Mutations in an antibody against the ribonuclease P protein component

Target, the ribonuclease P protein component from Flavobacteriales: MPETPSFSFSKSERLKSKKLIEATFAAGQKFKAWPLVAKSMEAELPDDVRCQTLVSVSKRSFKRAVDRNRIKRLMREAWRLHKHTAYAALQKHEKQRALVLIYVGKELPTFEGMQASMQTLIAKMIEALEAPEPPQADPQNHG

Starting antibody Fv, numbered sequentially along each chain: VH: QITLKESGPTLVKPTQTLTLTCTVSGFSLSKYIFHWIRQPPGKALEWLGVIGMFGYPYYNAAFMSRLTITKDNSKNQVVLTMNNMDPVDTATYYCAREGGQIPALLYWGQGTLVTVSS VL: DIQMTQSPSSLSASVGDRVTITCKASQDIDDDLAWYQQKPGKAPKLLIYDASTRVTGVPDRFSGSGYGTDFTFTISSLQPEDIATYFCQQYFDGPQTFGQGTKLEIK

A model of the two together, with the target as the first chain:
């Protein structure tokens, strides 16, 4: 069942393992919907948790902590409102993922723009789960 | 087949508004991200802006005051409007589509040369 | 804006030669770098994305490497049809920016 907007972004849904965060940044599958980037990798999570998510904003782009925190709040709210379609796809394919969401823009986003980019990013991640097979060494006949 | 084709005027006078249309076929416009890029004769490519799956645009700040990118899913069109054209805006204009999972510009239109002169 | 500096600006080589083109970003862009081939009068063609991943159907002689600020594009054995201008592009941050190009000619 899809979760409603009234559900909080609970502690169990937050990615906090330092080792898993580092691995996901380093080796996660990358998805882009500028000004958002996602890095995602398989993870072993509690049975009732499809995904653990961390949001990140570069100090290089935003020197003031108040600006970084505002962007993070917009990212979390956009994720909270749209995460249910990602959870449904993960459940369908019996997958669990660690997810890092990164804001790479230089200007403060609007919530409208943040939502549009988040939805696009989620659509790309779902498409990757539904791909028939990974590419083979020979590029022919992928279907 | 996946195709993109730019159409619009090839000659524009200074101060006039340029409107270019990128007509697509072979795929659903609503599922992809589109960019507008231009190339002045003999010079590097310049990124103008992008429009996402849900119609939200982002622009290069250098052009932001003059530039509008829109998307009309029912017509399979992405439209570039650029106000107050100047001779320095003479360039070949391209629309391009990202790959679905490839974050770079996999499909390009043939380009259209727009000359801005009196 | 992130500046992309390509070297060399032009290059002349013989069929069968190994050709190397470099691209340097003014800041760390991870592996968010693509390489394009552009023949006269044509749109660019994407060859490599994410610094080292070849697009399906692109010949094996084309390769890329790098991470951070320093990137290399290589043609292992130059063919006559490889006459073109080659560009790098970063898509780490907006505005996306392109190198100025390397014009490749065959002796």
């Amino acid at each position: 069942m899809p979760e409603t907007p009234s559900f909080s972004f609970s502690k169990s849904e937050r990615l906090k393992s330092k080792k898993l965060i580092e691995a996901t940044f380093a080796a996660g599958q990358k998805f882009k919907a500028w000004p958002l980037v996602a890095k995602s990798m398989e993870a072993e999570l509690p049975d009732d948790v499809r995904c653990q998510t961390l949001v990140s904003v570069s100090k290089r782009s935003f020197k003031r902590a108040v600006d970084r925190n505002r962007i993070k709040r917009l990212m979390r709210e956009a994720w909270r409102l749209h995460k249910h379609t990602a959870y449904a796809a993960l459940q369908k394919h019996e997958k669990q993922r660690a997810l890092v969401l990164i804001y790479v823009g230089k200007e403060l986003p609007t919530f409208e723009g943040m939502q549009a980019s988040m939805q696009t990013l989620i659509a790309k991640m779902i498409e990757a789960l539904e791909a028939p097979e990974p590419p083979q060494a020979d590029p022919q006949n992928h279907g | 087949q996946i195709t993109l084709k730019e159409s619009g005027p090839t000659l524009v006078k200074p101060t006039q508004t340029l409107t270019l249309t990128c007509t697509v076929s072979g795929f659903s416009l609503s599922k992809y991200i589109f960019h507008w890029i231009r190339q002045p004769p003999g010079k590097a490519l310049e990124w103008l802006g992008v429009i996402g799956m849900f119609g939200y645009p982002y622009y290069n700040a250098a052009f932001m005051s003059r530039l509008t990118i829109t998307k009309d899913n029912s017509k399979n069109q992405v439209v570039l409007t650029m106000n107050n054209m100047d001779p320095v805006d003479t360039a070949t204009y391209y629309c391009a589509r990202e790959g679905g999972q490839i974050p770079a510009l996999l499909y390009w239109g043939q380009g259209t040369l727009v000359t801005v002169s009196s | 804006d992130i500046q992309m500096t390509q070297s060399p600006s032009s290059l002349s080589a013989s069929v069968g030669d190994r050709v190397t083109i470099t691209c340097k970003a003014s800041q760390d862009i991870d592996d968010d770098l693509a390489w394009y081939q552009q023949k006269p009068g044509k749109a660019p063609k994407l060859l490599i994305y994410d610094a080292s991943t070849r697009v399906t159907g692109v010949p094996d002689r084309f390769s890329g490497s790098g991470y951070g600020t320093d990137f290399t594009f290589t043609i292992s054995s130059l063919q006559p049809e490889d006459i073109a201008t080659y560009f790098c592009q970063q898509y780490f941050d907006g505005p996306q920016t392109f190198g100025q190009g390397t014009k490749l000619e065959i002796k």

Every structure and binding outcome described here is a computational prediction, not a measurement.

1. What does heavy-chain F54M/Y56E do to the starting design? Result: Predicted affinity decreases sharply. Originally, Phe54 rests on target Gln119 and Thr120, while Tyr56 covers target Glu112, Gly113 and Ala116 and hydrogen-bonds to Thr110. The variant cannot be placed reliably, suggesting that this helix needs one or both rings.

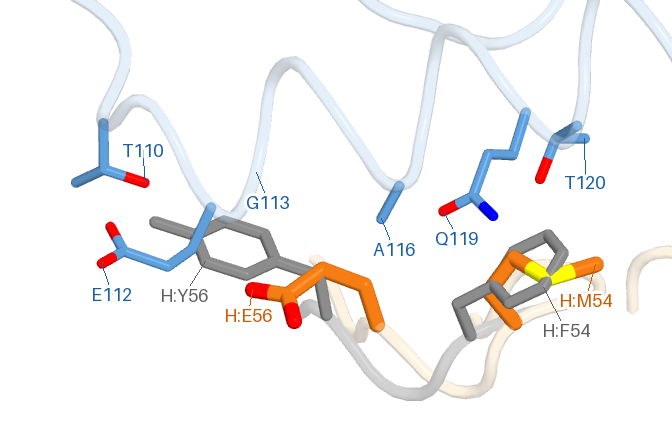
Heavy-chain F54M/Y56E near target Gly113, Ala116 and Thr120, with old side chains gray, new ones orange and target residues blue. In every panel, a dashed line is a polar contact in that particular model; the description keeps to bonds found in a majority of the models.

2. How does heavy-chain M53D fare? Result: It is predicted to be harmless, but brings no gain and is not kept. Met53 lies against target Thr120 and Lys124; aspartate gives up the lysine but hydrogen-bonds to Thr120. New contacts, including a light-chain Phe92 backbone bond to target Lys32, may offset the lost packing.

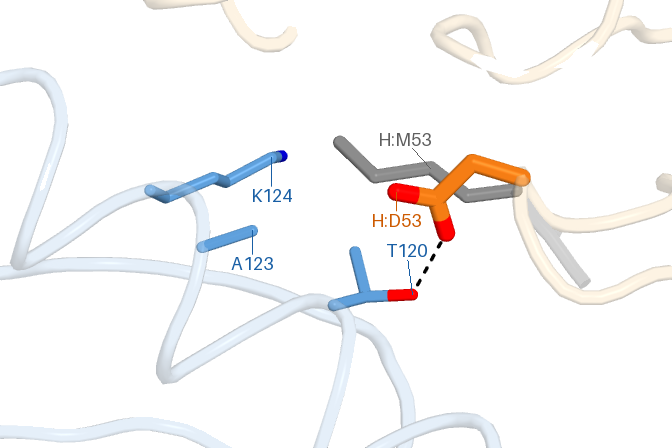
Heavy-chain M53D beside target Thr120, Ala123 and Lys124.

3. What if heavy-chain Y56T accompanies light-chain D93S? Result: The variant is far less likely to bind, by the model. It removes the Tyr56 ring from the target helix and the Asp93 charge beside target Lys106. No dependable complex emerges, and either mutation could be responsible.

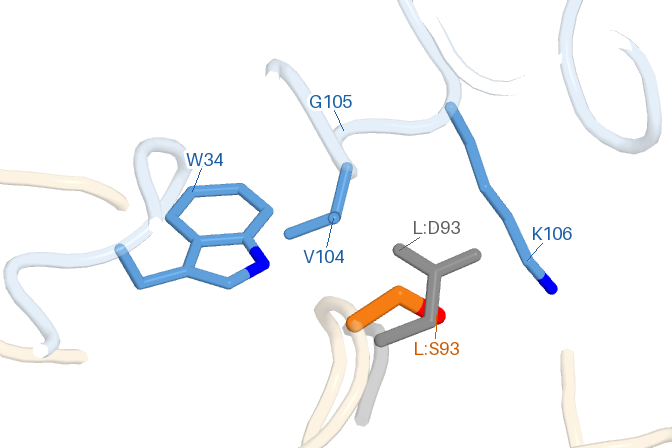
Light-chain D93S near target Trp34 and Lys106.

4. What follows from heavy-chain F54Y/Y58F? Result: This is a poorer predicted binder. With an added hydroxyl, residue 54 keeps target Gln119 but loses Thr120; without its hydroxyl, residue 58 still touches target Trp34 and Pro35. Neither effect is isolated.

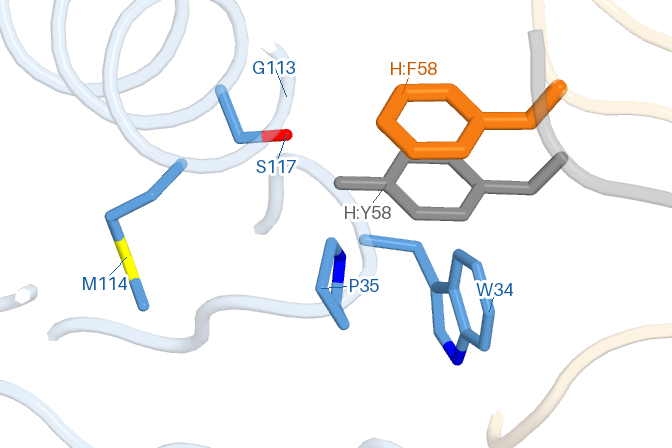
Heavy-chain Y58F beside target Trp34, Pro35 and Ser117.

5. What does heavy-chain Y56L do alone? Result: It causes a large predicted loss. No reliable placement remains. Leucine is hydrophobic but lacks tyrosine's flat face, which probably suits the shallow helical surface at target Gly113 and Ala116.

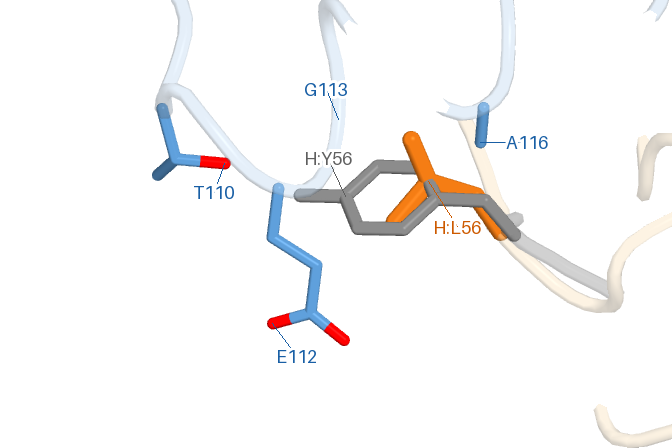
Heavy-chain Y56L near target Thr110, Gly113 and Ala116.

6. How does heavy-chain M53S perform with light-chain D28E? Result: The pair is predicted to be very harmful. Met53 touched target Thr120 and Lys124, whereas Asp28 only grazed target Arg60. The model finds no convincing complex, and since aspartate is tolerated at position 53, losing methionine is an incomplete explanation.

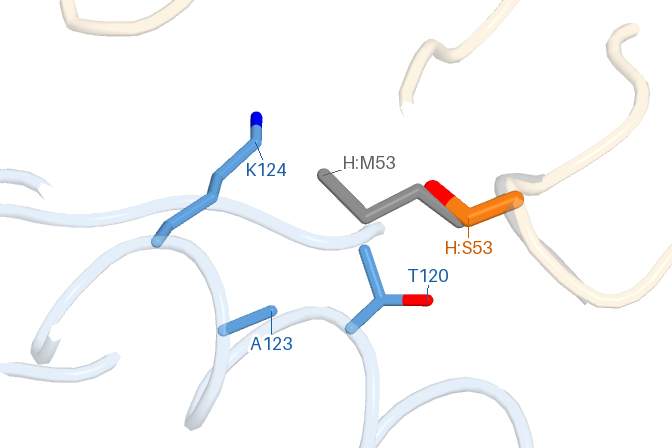
Heavy-chain M53S, overlaid on the earlier pose, near target Thr120 and Lys124.

7. What happens with heavy-chain F54W and light-chain D93T? Result: Predicted affinity decreases. The antibody docks differently: residue 54 leaves target Gln119 and Thr120 for Lys18, Ile21 and Glu22, and residue 93 trades target Lys106 for the Ala27 backbone. Tryptophan may be too bulky for the original site, though threonine could contribute.

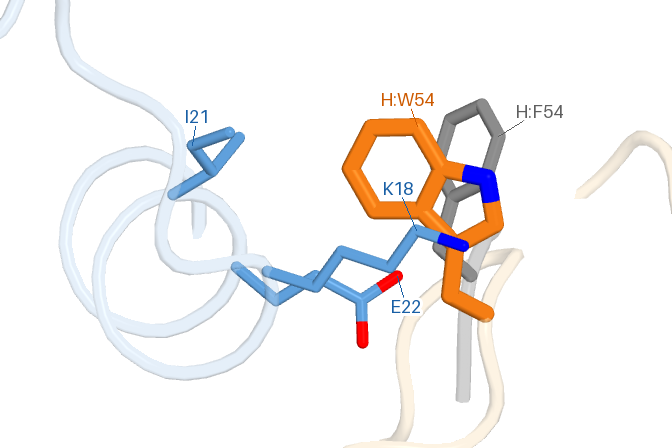
Heavy-chain F54W near target Lys18, Ile21 and Glu22, with the old binder overlaid on the new pose.

8. What is the effect of heavy-chain Y58M/E98Y? Result: The variant is a much poorer predicted binder. It sacrifices both the Tyr58 ring against target Trp34 and Pro35 and the Glu98 salt bridge to target Lys124. With no trustworthy pose, the cause stays unresolved.

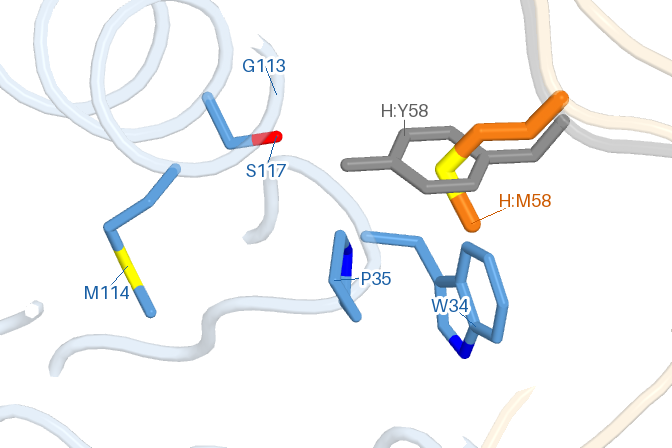
Heavy-chain Y58M, overlaid on the earlier pose, near target Trp34 and Pro35.

9. How does heavy-chain Y56H/P103Y compare with the starting design? Result: It gives a large predicted gain and becomes the current lead. Pro103 touched only target Lys32; in a shifted pose, Tyr103 also reaches target Phe31 and Lys124. His56 loses target Thr110 and Glu112 but keeps a ring on Gly113 and Ala116. Target Lys124 exchanges its salt bridge with heavy-chain Glu98 for a bond to the heavy-chain Gly99 backbone. Tyr103's broader packing plausibly helps, but neither mutation is tested alone.

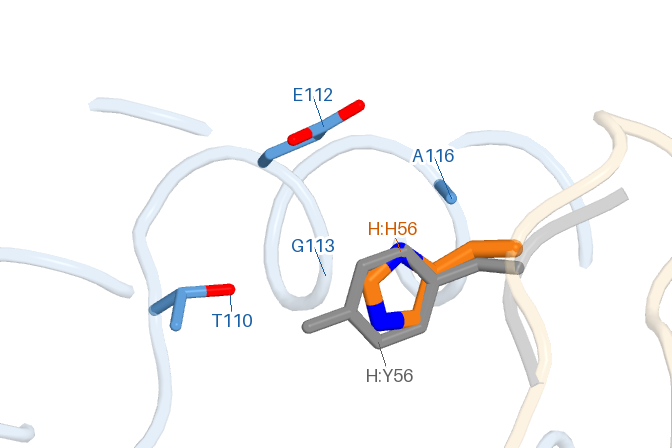
Heavy-chain Y56H near target Thr110, Gly113 and Ala116.

10. What does light-chain D30E do to the current lead? Result: Predicted affinity increases, and the mutation is kept. Asp30 scarcely reached target Lys30, whereas Glu30 forms salt bridges with target Lys30 and Lys39 as the pose adjusts. The extra methylene apparently brings the charge within range.

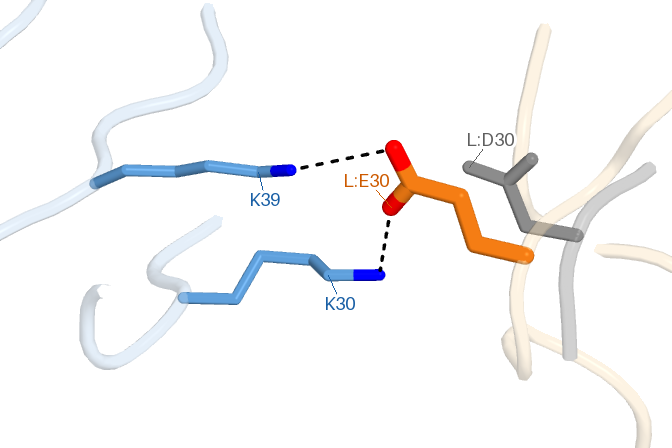
Light-chain D30E with target Lys30 and Lys39.

11. What comes of heavy-chain G100N/Y103L? Result: Binding becomes far less likely, by the model. Gly100's backbone bonded to target Lys124, but Asn100 merely brushes target Glu127. Leu103 retains target Lys32 while losing Phe31 and Lys124. Both mutations thus give up Lys124 contacts, which a restored heavy-chain Glu98 salt bridge seemingly cannot replace.

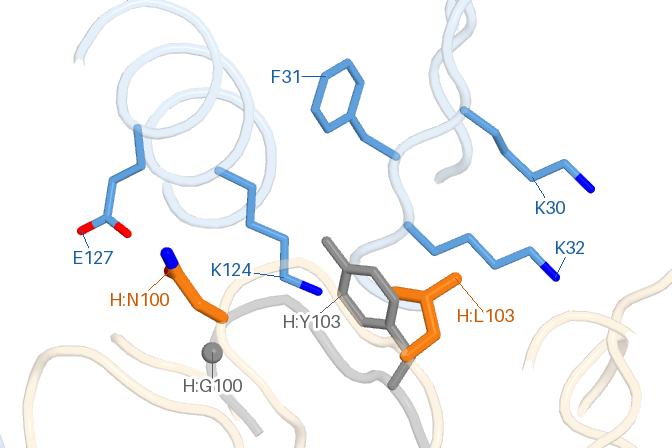
Heavy-chain G100N/Y103L near target Phe31, Lys32, Lys124 and Glu127.

12. How does light-chain E30D/Y91F fare? Result: The predicted loss is large. Asp30 forfeits the salt bridges to target Lys30 and Lys39, and residue 91 keeps its backbone bond to target Lys32 but stops packing against it. Variant 10 suggests that the shorter acid explains at least part of this.

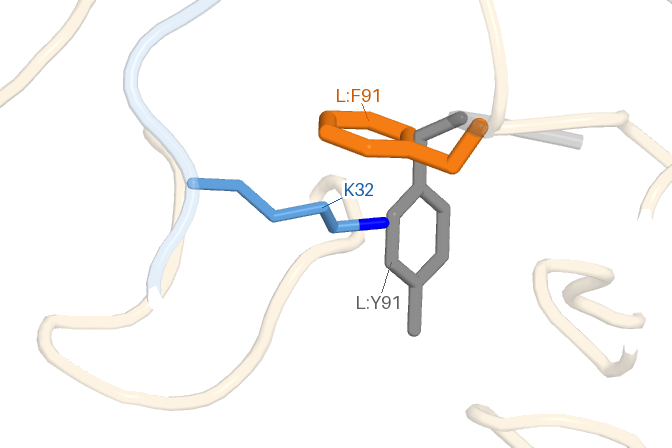
Light-chain Y91F beside target Lys32.

13. What about heavy-chain Y58Q? Result: It is predicted to be harmful. In the current lead, Tyr58 touches target Trp34 and Pro35 and hydrogen-bonds to Ser117 and the Gly113 backbone. Glutamine keeps only the contacts with Trp34 and Pro35, probably covering that loop less well than a ring.

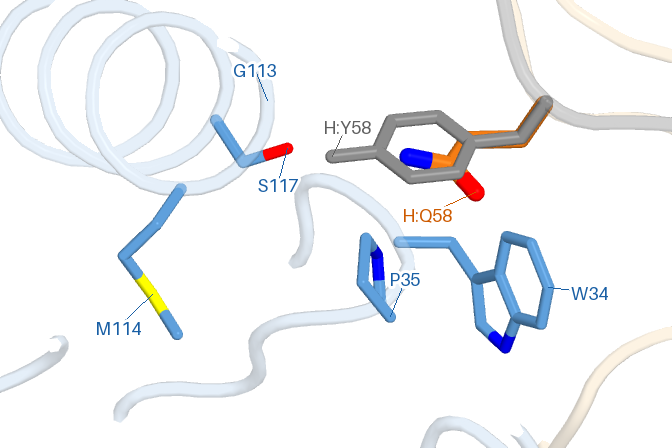
Heavy-chain Y58Q near target Trp34, Pro35, Gly113 and Ser117.

14. What if heavy-chain Q101E joins light-chain Q27W? Result: Predicted affinity decreases steeply. Gln101 hydrogen-bonded to the target Lys124 backbone; glutamate lacks the amide donor and makes no lasting contact. Trp27 settles on target Arg60, which Gln27 only skimmed. The lost bond is a plausible cause, though not isolated.

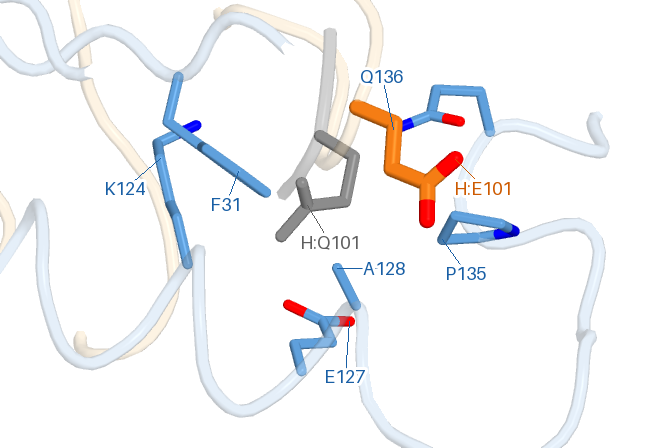
Heavy-chain Q101E near target Lys124 and Glu127.

15. How does heavy-chain S28D combine with light-chain G94L? Result: The variant is a better predicted binder and becomes the current lead. Leu94 leans on target Trp34, which glycine hardly touched, while residue 28 makes no stable contact before or after. The pose shifts, costing heavy-chain Tyr58 its hydrogen bonds. Added hydrophobic packing may explain the gain, although Asp28 could contribute.

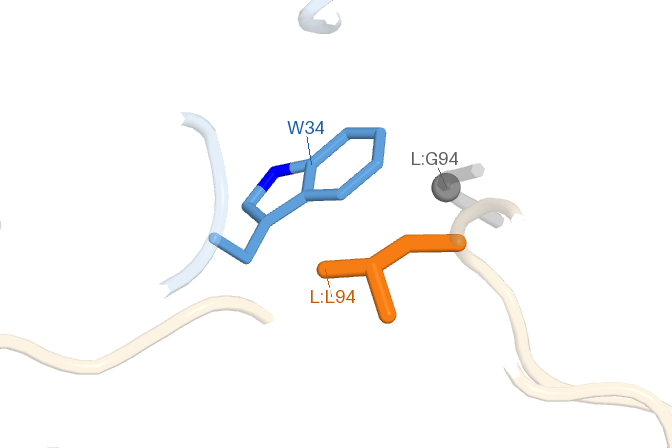
Light-chain G94L beside target Trp34.

16. What follows from heavy-chain Q101V with light-chain L94F? Result: The model makes this variant much less likely to bind. Val101 touches target Glu127 but cannot make glutamine's hydrogen bonds to it and the Lys124 backbone. Heavy-chain Gly100 also loses its bond to target Lys124. Phe94, like leucine, contacts target Trp34, so the missing bonds seem the likelier cause.

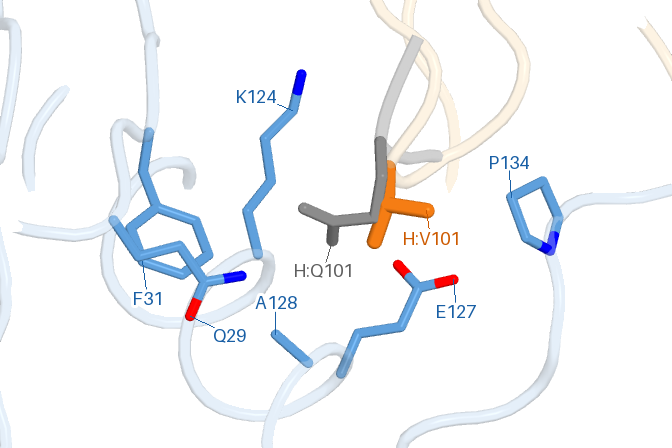
Heavy-chain Q101V near target Lys124 and Glu127.

17. What happens with heavy-chain G100S and light-chain T56S? Result: Predicted affinity is essentially unchanged, and the current lead stays. Ser100 preserves the backbone bond to target Lys124 and adds a hydrogen bond to Glu127. Residue 56 swaps a faint contact with target Ala137 for packing against Gln136. These additions bring no evident benefit.

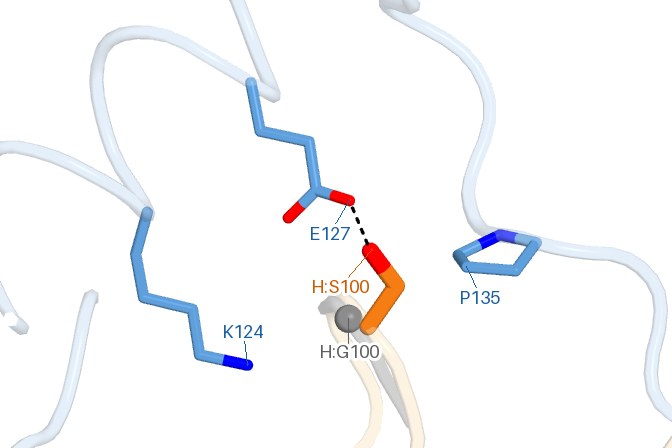
Heavy-chain G100S near target Lys124, Glu127 and Pro135.

The best design is variant 15, a far better predicted binder than the start, with a confidently modelled interface. It carries heavy-chain S28D/Y56H/P103Y and light-chain D30E/G94L.

Its sequence: VH: QITLKESGPTLVKPTQTLTLTCTVSGFDLSKYIFHWIRQPPGKALEWLGVIGMFGHPYYNAAFMSRLTITKDNSKNQVVLTMNNMDPVDTATYYCAREGGQIYALLYWGQGTLVTVSS VL: DIQMTQSPSSLSASVGDRVTITCKASQDIEDDLAWYQQKPGKAPKLLIYDASTRVTGVPDRFSGSGYGTDFTFTISSLQPEDIATYFCQQYFDLPQTFGQGTKLEIK

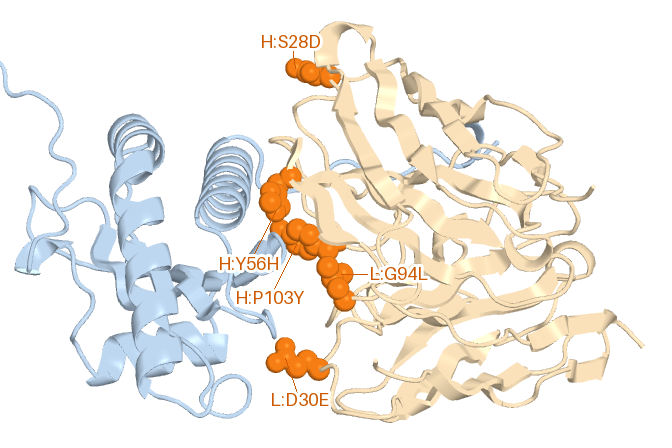
The final complex, with the target pale blue, the binder pale orange and side chains that differ from the start as orange spheres.

Against this target, the predictions favor flat rings on the heavy chain: Phe54 against target Gln119 and Thr120, histidine or tyrosine at 56 over target Gly113 and Ala116, Tyr58 on target Trp34 and Pro35, and Tyr103 across target Phe31, Lys32 and Lys124. They also favor glycine or serine at heavy-chain 100 and glutamine at 101, hydrogen-bonding around target Lys124 and Glu127.

On the light chain, they favor acidic Glu30, Asp31 and Asp32 facing target Lys30 and Lys32, Tyr91 beside target Lys32, Asp93 near target Lys106, and probably leucine at 94 against target Trp34. They disfavor non-aromatic residues at heavy-chain 56 and 58 and the shorter acid at light-chain 30. On the weaker evidence of paired mutations, they also discourage replacing heavy-chain Phe54, Gln101 or Tyr103.